Student: The target is a PaaI family thioesterase from a Rhodospirillaceae bacterium.

Target sequence: MTQMSSDQAIARLAKRPPVGASKLLGSEPVEIDTERGFARIAYAAKPEFCNYLGLVHGGFLSAMMDEAMAIAAAAQRNFEYVVPTLAMKTTYLAPAKPGRLLAEGLVVRAGRRVAFLEAKLFNEDGILAATASATAHIRKAPWL

Starting minibinder: SNYTENDEGDDEPEVQADLTKLVLRIEAMTPAEREKLRKAFEAAGKNKLDALLAFMEEAGLGGLKLSKSILEDIVDATQIMAERDQQ

Here is the predicted structure of the unmutated complex.
């Protein structure tokens, strides 16, 4: 079976029920590789996400990476499963300001029910600002 | 027994709660603890599940209601975490 193209995967993702968190974060899928289990998602970080220093709060960066990892894992399963996060560790390496941020999620290993995932987040200047790892549950999608 | 043989109940809330307990305990391991478990997995060969079950018993997690499929996935994830700590 021929691998789904990135555009086809993005279109398939868009058929899932709307997600308010994705809208809030300004989520825009850029590239999805279903065979590899990889997703690159742009996020429109708003001034409202900032702390008193004008830097995007780490919790929002973590939410972006969490979503990117989940999309990567769901894409590898043809969007037939949801992948709720059980545990996530985030390391913050550089500041991020409002603007276009880029998160990359990757399936490092996925079995039948558990996935180990990793993410990177690049700030508005393209600098690696955060990384994450996560263990997630793989569950049948409730709309199927 | 120390696990269920099938995964028919794997989506039940009780299973997710038990899985979370195991995941959190594994996440709480230091790199040295992960290396010790990695070596136990190596020594166990094809019996890595038995090594995980022994770890769970020592950690007070012997009563969790997890399927064999879930526990085998945890073995894989744990080995990857330990391998990354060797860098």
């Amino acid at each position: 079976m021929t691998q789904m193209s990135s555009d086809q995967a993005i279109a398939r993702l868009a058929k899932r029920p709307p997600v308010g968190a994705s809208k809030l974060l300004g989520s825009e899928p850029v590239e999805i590789d279903t065979e590899r289990g990889f997703a690159r998602i742009a996020y429109a970080a708003k001034p409202e996400f900032c702390n008193y220093l004008g830097l995007v709060h780490g919790g929002f960066l973590s939410a972006m990476m969490d979503e990117a990892m989940a999309i990567a894992a769901a894409a590898q399963r043809n969007f037939e499963y949801v992948v709720p996060t059980l545990a996530m560790k985030t390391t913050y390496l550089a500041p991020a300001k409002p603007g276009r941020l880029l998160a990359e999620g990757l399936v490092v290993r996925a079995g039948r029910r558990v996935a180990f995932l990793e993410a990177k987040l690049f700030n508005e200047d393209g600098i690696l600002a955060a990384t994450a790892s996560a263990t997630a549950h793989i569950r049948k999608a409730p709309w199927l | 027994s120390n696990y269920t043989e099938n995964d028919e109940g794997d989506d039940e809330p009780e299973v997710q709660a038990d899985l979370t307990k195991l995941v959190l305990r594994i996440e709480a391991m230091t790199p040295a603890e992960r290396e010790k478990l990695r070596k136990a997995f190596e020594a166990a060969g094809k019996n890595k599940l038995d090594a995980l079950l022994a770890f769970m018993e020592e950690a007070g997690l012997g009563g969790l209601k997890l399927s064999k499929s879930i526990l085998e996935d945890i073995v894989d994830a744990t080995q990857i975490m330990a391998e990354r700590d060797q860098q």

All structures and binding effects here are inferred by computation, not measured.

The first trial is Leu19→Arg, in the binder's first helix. What happens?

Tutor: The modelled interaction stays about the same. Leucine rests against the target's Leu86, Val114 and His137. Arginine gives up Leu86 but hydrogen-bonds to His137 and the Arg113 backbone, while the binder's Asp10 loses its own bond to His137. Gains and losses may cancel, and the starting design remains the parent, our running best.

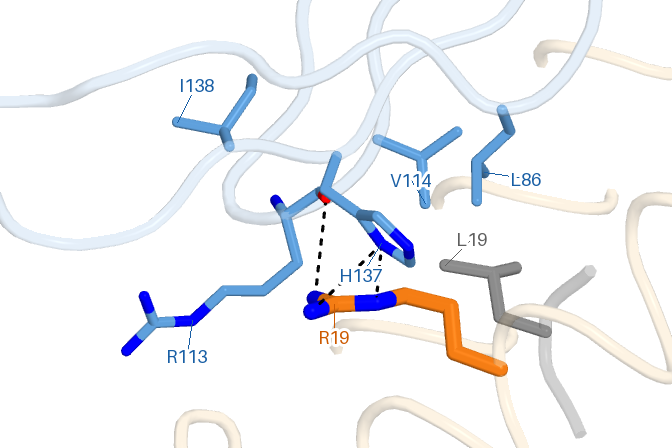
Leu19→Arg near the target's Leu86, Arg113, Val114 and His137, with the old side chain gray, the new one orange and target residues blue. The close-ups each come from a single predicted structure, whose polar contacts are dashed; the text follows the consensus of the predictions, so the two can differ.

Student: What about Ile70→Val/Asp73→Glu, in the fourth helix?

Tutor: There is no real change in the modelled interaction, so the parent stays. Valine touches the target's Arg113 as isoleucine does. Asp73 hydrogen-bonds to the target's backbone at Arg112, Arg113 and Val114, and glutamate keeps those bonds. Either carboxylate can accept hydrogen bonds from backbone amides, which may explain the tolerance.

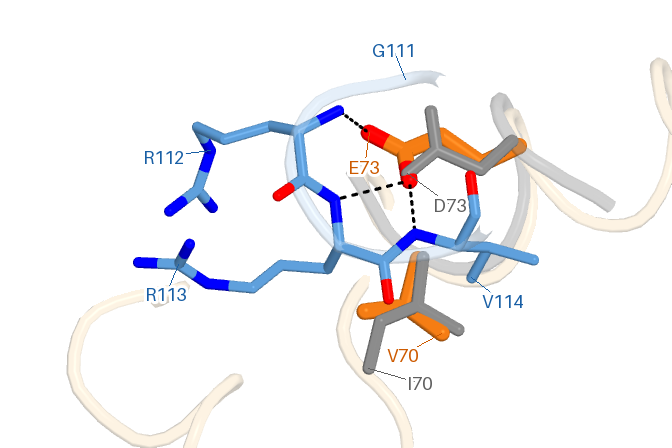
Ile70→Val/Asp73→Glu beside the target's Gly111, Arg112, Arg113 and Val114.

Student: And Asp7→Leu/Leu19→Glu?

Tutor: The modelled interaction holds level, and neither mutation is kept. Position 7, in a binder loop, loses its salt bridge to the target's Arg112. Glu19 trades leucine's nonpolar contacts for a salt bridge to the target's Arg113, so one charge pair may make up for the other.

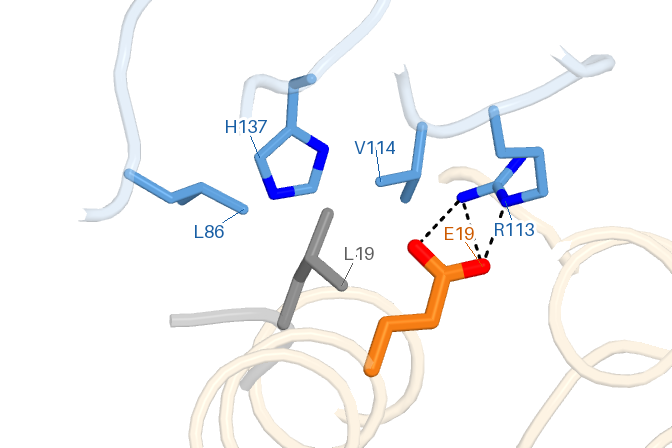
Leu19→Glu with the target's Leu86, Arg113, Val114 and His137.

Student: Next is Asp73→Trp/Ile74→Leu.

Tutor: This pair weakens the modelled interaction and is dropped. No reliable binding arrangement emerges, so the new contacts are unknown. Tryptophan is bulky and lacks the carboxylate that holds the target's loop, which makes it a suspect, but Ile74, next to the target's Val114, changes too.

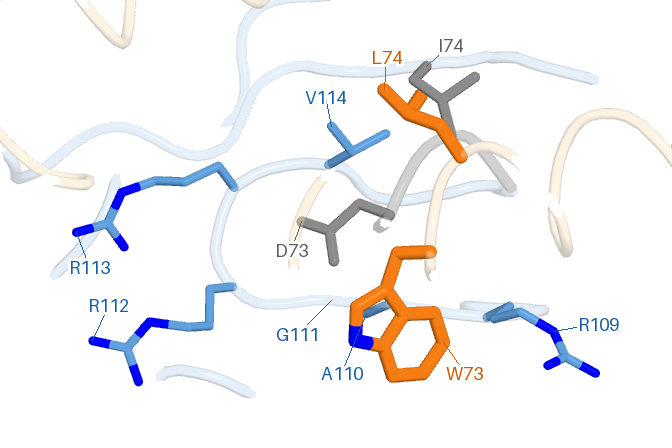
Asp73→Trp/Ile74→Leu by the target's stretch from Arg109 to Val114.

Student: How does Met81→Arg fare, further along that helix?

Tutor: The modelled interaction gets stronger, and this becomes the parent. Both side chains lie against the target's Phe116, and the binder's Arg84 gains contact with the target's Val108. Arginine can interact well with an aromatic ring, but these similar contacts don't establish the cause.

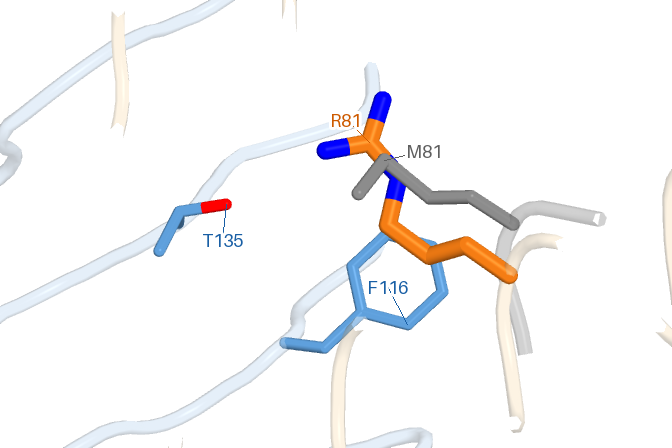
Met81→Arg near the target's Phe116 and Thr135.

Student: What comes of Gln16→Met/Ala77→Leu/Ile80→Phe?

Tutor: A stronger modelled interaction, and all three are carried forward. In the first helix, Met16 exchanges glutamine's contact with the target's His137 and hydrogen bond to Arg139 for nonpolar contact with Pro84 and Leu86. In the fourth, Ala77 only grazes the target's Phe116, whereas leucine reaches Arg109, Val114 and Ala115. Phe80 keeps the target's Arg109 and swaps Phe116 for Val108. Better hydrophobic coverage is a plausible reason, though no single mutation can take the credit.

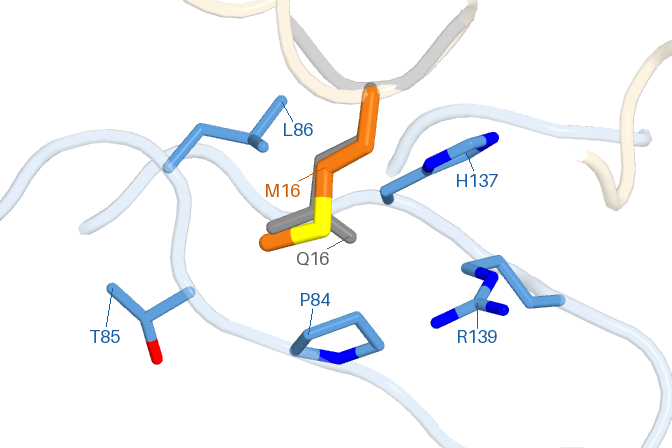
Gln16→Met among the target's Pro84, Leu86, His137 and Arg139.

Student: What does Asp73→Ser do alone?

Tutor: It makes the modelled interaction much weaker, so aspartate stays. Serine still bonds to the target's backbone at Arg112 and Arg113, but loses the bond to Val114 and the contact with Gly111. A short, neutral hydroxyl apparently cannot replace a carboxylate in this positively charged loop.

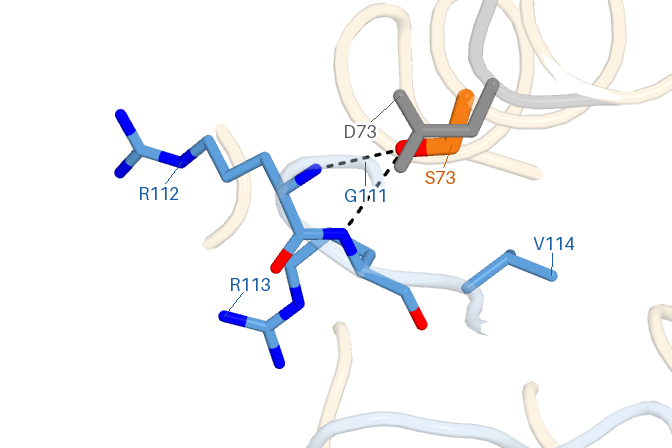
Asp73→Ser against the target's Gly111, Arg112, Arg113 and Val114.

Student: And Leu77→Phe?

Tutor: The modelled interaction weakens, and leucine is retained. The ring meets the target's Phe116 but abandons Arg109, Val114 and Ala115, and the binder's Ile74 also loses touch with Val114. Phenylalanine may be too large or rigid to settle where leucine sits.

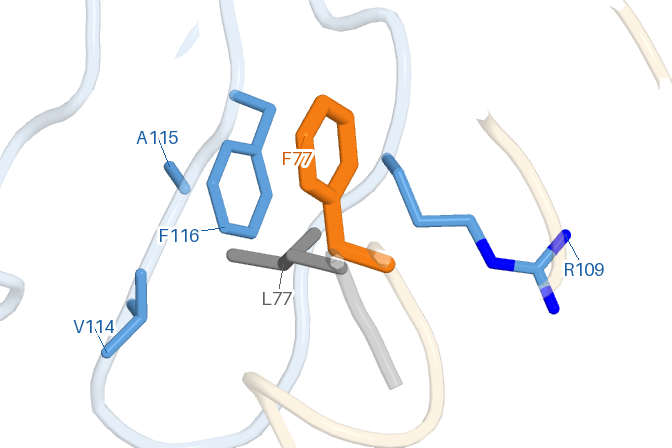
Leu77→Phe with the target's Arg109, Val114, Ala115 and Phe116.

Student: The next trial is Leu19→Arg/Arg84→Val.

Tutor: The modelled interaction is far weaker, and the parent stands. Arg19 makes the same contacts as before. Val84, in the fourth helix, cannot form arginine's salt bridge to the target's Glu118, and the binder's Asp10 and Asp11 lose hydrogen bonds too. Since Arg19 is neutral on the starting design, the missing salt bridge is the likelier cause, though it isn't tested alone.

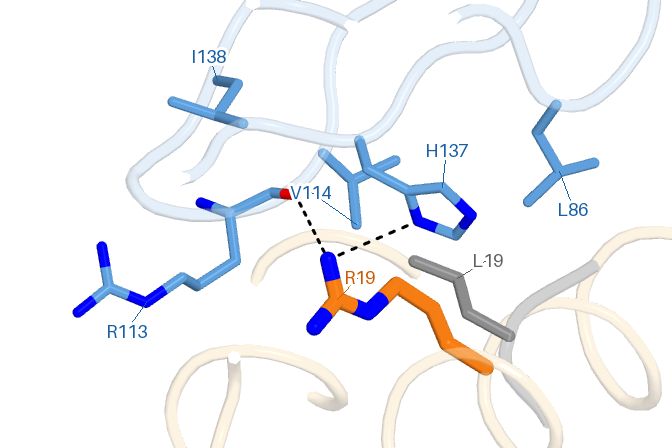
Leu19→Arg beside the target's Leu86, Arg113, Val114 and His137.

Student: What about Arg81→Val?

Tutor: The modelled interaction hardly moves, and Arg81 stays. Valine also leans on the target's Phe116. Evidently a positive charge isn't required here, which cautions against crediting arginine's earlier gain to its charge.

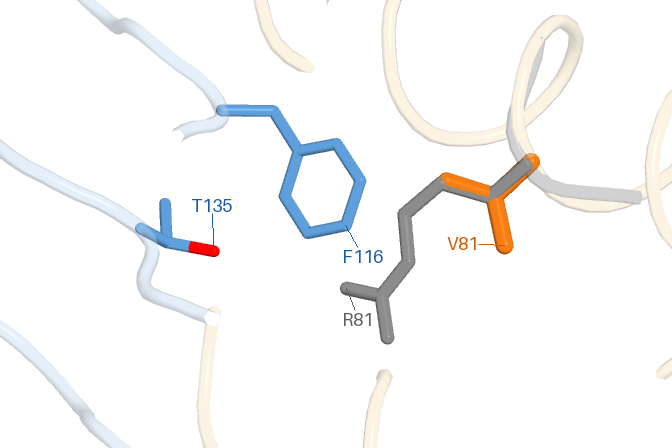
Arg81→Val near the target's Phe116 and Thr135.

Student: Then Leu49→Ile/Gln79→Ile, in the third and fourth helices?

Tutor: These strengthen the modelled interaction and join the parent. Neither position has a lasting contact with the target, before or after, so the contacts don't explain the gain. An effect on the binder's own fold is possible.

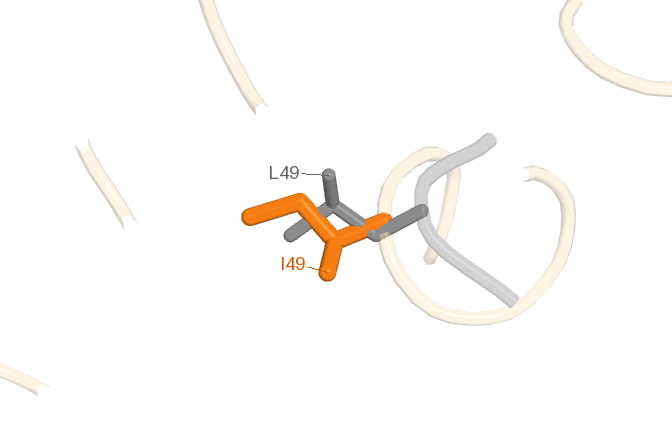
Leu49→Ile, with no target residue close enough to be drawn.

Student: And Asn47→Lys, in a binder loop?

Tutor: It leaves the modelled interaction essentially unchanged and isn't adopted. Neither side chain engages the target. The binder's Ser69 picks up a hydrogen bond to the target's Arg112, without evident benefit.

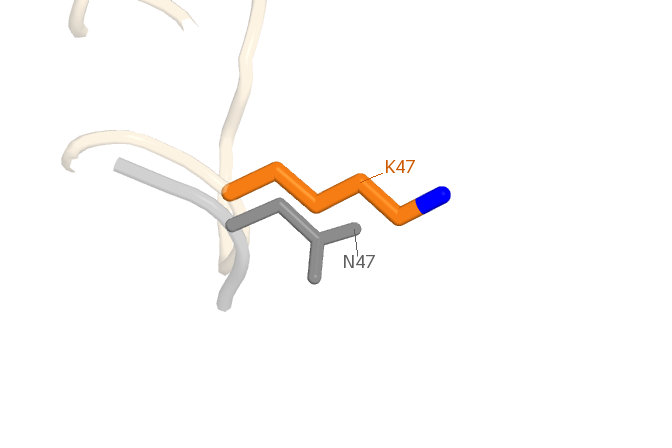
Asn47→Lys, with no target residue within drawing range.

Student: How about Leu19→His/Glu27→Arg/Asp73→Ser?

Tutor: The modelled interaction weakens sharply, and all three are discarded. His19 gains a hydrogen bond to the target's His137 but leaves Val114. Arg27, in the first helix, keeps glutamate's bond to the target's Thr135 and also reaches Ser133 and Ala87. Ser73 again misses the target's Val114 backbone and Gly111. That mutation is costly by itself, so it could account for much of the drop.

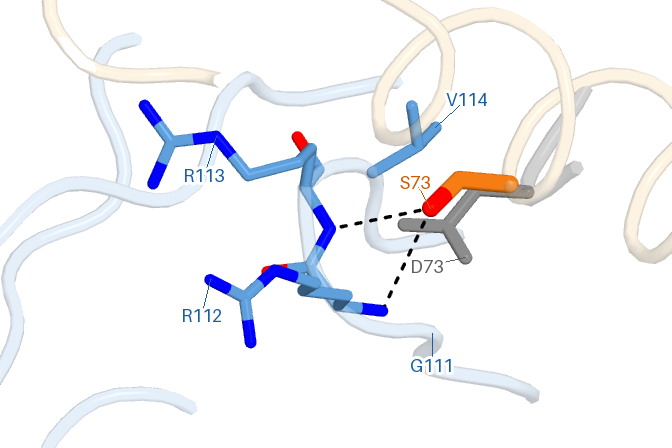
Asp73→Ser with the target's loop at Gly111, Arg112, Arg113 and Val114.

Student: What happens with Asp11→Asn/Thr20→Val/Thr78→Leu?

Tutor: A much weaker modelled interaction results, so the parent is unchanged. Asp11, in the binder's early loop, forms a salt bridge with the target's Arg113 and hydrogen bonds with Arg139 and Lys140. Asparagine merely touches Arg139. Val20 sits closer against the target's Leu86 than threonine does, and position 78 stays clear of the target. Losing a negative charge among basic residues is the likeliest explanation, though the mutations aren't separated.

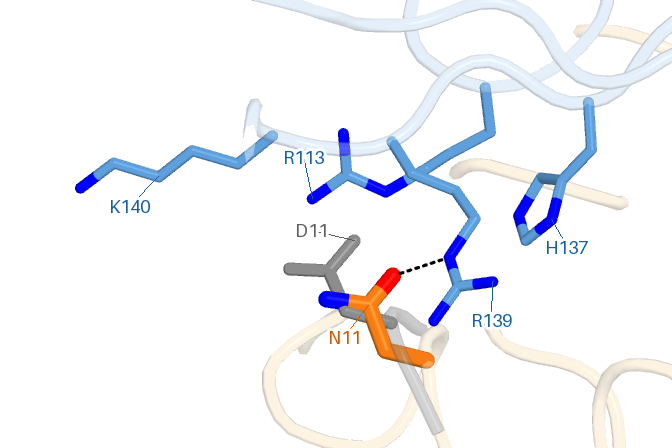
Asp11→Asn among the target's Arg113, His137, Arg139 and Lys140.

Student: And Ala40→Ser/Asn47→Lys/Leu77→Ile?

Tutor: The modelled interaction becomes stronger, making this the new parent. In the previous parent, Leu77 touches the target's Arg109 and Val114, and isoleucine extends that to Ala115 and Phe116. The binder's Ile70 gains the target's Val114, while Phe80 loses Phe116. Position 40, in the second helix, and position 47 make no stable target contact, and Lys47 alone is neutral. Isoleucine's fit is a reasonable explanation, but Ser40 may contribute.

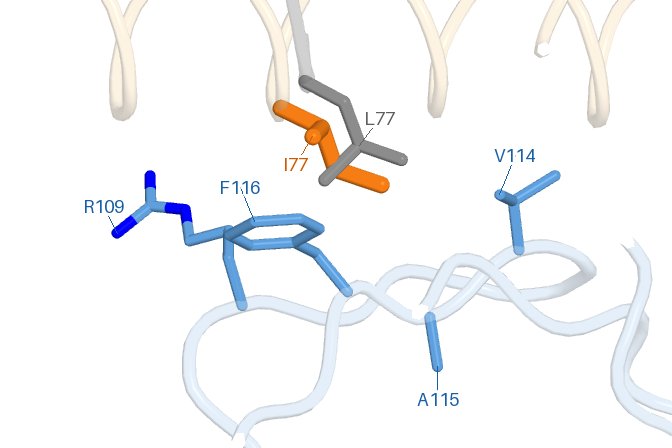
Leu77→Ile against the target's Arg109, Val114, Ala115 and Phe116.

Student: Next comes Val23→Tyr/Ile74→Thr/Arg84→Asn.

Tutor: The modelled interaction is far weaker, and none is kept. The binder has no dependable placement, so only the old contacts can guide us. Tyrosine might crowd the target's Thr135, where Val23 sits, and asparagine cannot make Arg84's salt bridge to the target's Glu118. Ile74 only brushes the target's Val114. The blame can't be divided.

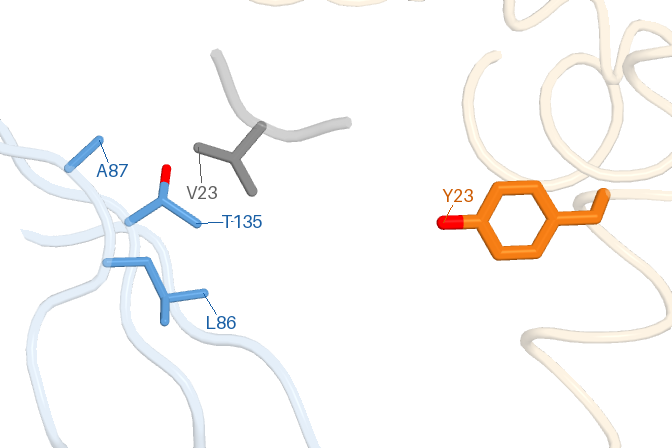
Val23→Tyr, laid onto the parent's pose, near the target's Leu86, Ala87 and Thr135.

Student: What does Glu27→Gln do?

Tutor: Little happens to the modelled interaction, and Glu27 remains. In this parent, glutamate only skims the target's Lys89, Phe116 and Thr135, and glutamine is just as marginal near Ala87, Met88 and Lys89. The charge seems to matter little at this edge.

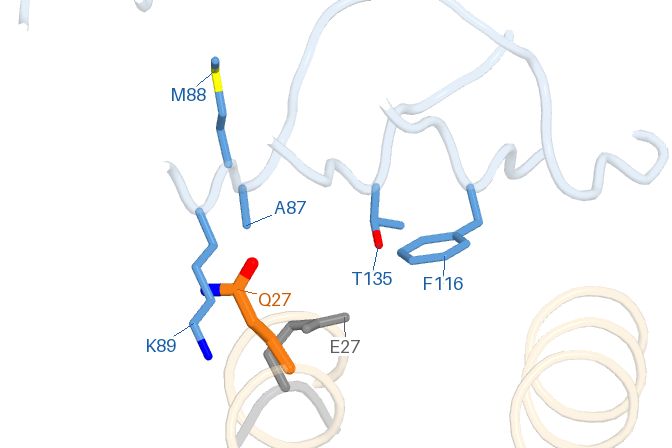
Glu27→Gln near the target's Ala87, Met88, Lys89, Phe116 and Thr135.

Student: And Ser69→Val/Ile70→Glu, in the fourth helix?

Tutor: The modelled interaction comes out about even, so the parent holds. Val69 presses on the target's Arg112 and Arg113, which serine scarcely reaches. Glu70 keeps isoleucine's contacts, adding a salt bridge to the target's Arg113 and a hydrogen bond to His137. But the binder's Asp10 loses those same partners, so one acid seems simply to replace another.

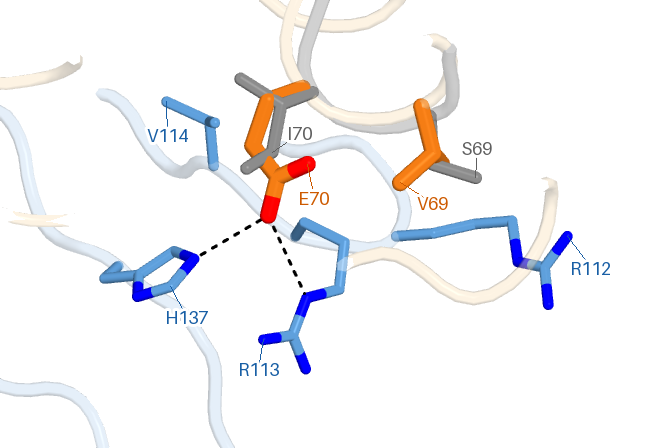
Ser69→Val/Ile70→Glu beside the target's Arg112, Arg113, Val114 and His137.

Student: What about Val23→Asn/Glu27→Thr/Phe80→Tyr?

Tutor: The modelled interaction gets much weaker, and these are dropped. Asn23 keeps valine's contact with the target's Thr135 and adds a hydrogen bond, while Thr27 remains peripheral. Tyr80 keeps the target's Val108 and Arg109 and adds Phe116. These contacts don't explain the loss, although burying polar groups could carry a cost.

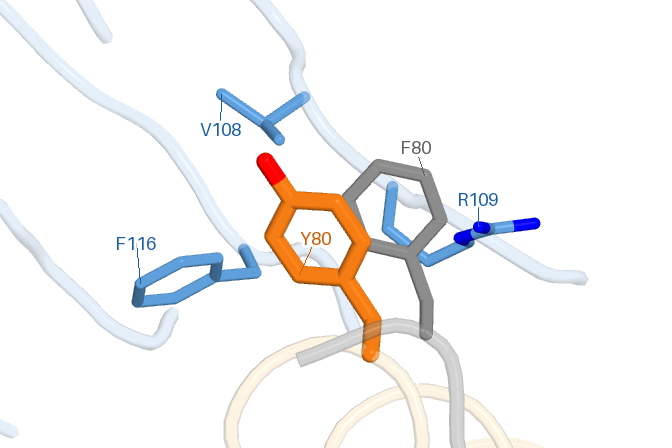
Phe80→Tyr with the target's Val108, Arg109 and Phe116.

Student: Which design is best overall?

Tutor: The parent formed by Ala40→Ser/Asn47→Lys/Leu77→Ile. Its modelled interaction is far stronger than the starting design's, and its interface is confidently predicted. Altogether it carries Gln16→Met/Ala40→Ser/Asn47→Lys/Leu49→Ile/Ala77→Ile/Gln79→Ile/Ile80→Phe/Met81→Arg.

Final sequence: SNYTENDEGDDEPEVMADLTKLVLRIEAMTPAEREKLRKSFEAAGKKKIDALLAFMEEAGLGGLKLSKSILEDIVDITIFRAERDQQ

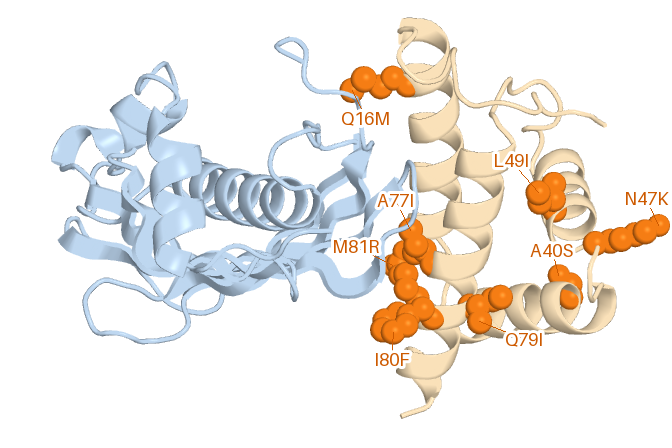
The whole final complex, with the target pale blue, the binder pale orange and side chains that differ from the start as orange spheres.

Student: So what does this target want from a binder?

Tutor: The predictions favor charged anchors around a hydrophobic centre. The clearest anchor is a carboxylate at binder position 73, holding the target's backbone from Arg112 to Val114. The binder's Asp11 pairs with the target's Arg113 and Arg139, and its Arg84 with Glu118. Both look important, though they only change alongside other mutations. The binder's Asp7, Asp10 and Asp76 add salt bridges to the target's Arg112, Arg113 and Arg109, respectively.

At the centre, the predictions favor a branched aliphatic side chain at 77, over the target's Arg109 and Val114 to Phe116. Around it, the best design places Met16 on the target's Pro84 and Leu86, Val23 on Thr135, and Phe80 on Val108 and Arg109. Binder positions 19, 27, 70 and 81 tolerate some variety.

The predictions argue against serine at 73 and phenylalanine at 77 and, less certainly, against removing the charge at 11 or 84 or putting tyrosine or asparagine at 23. They also give little reason to add a polar contact that merely takes over a partner the binder already holds.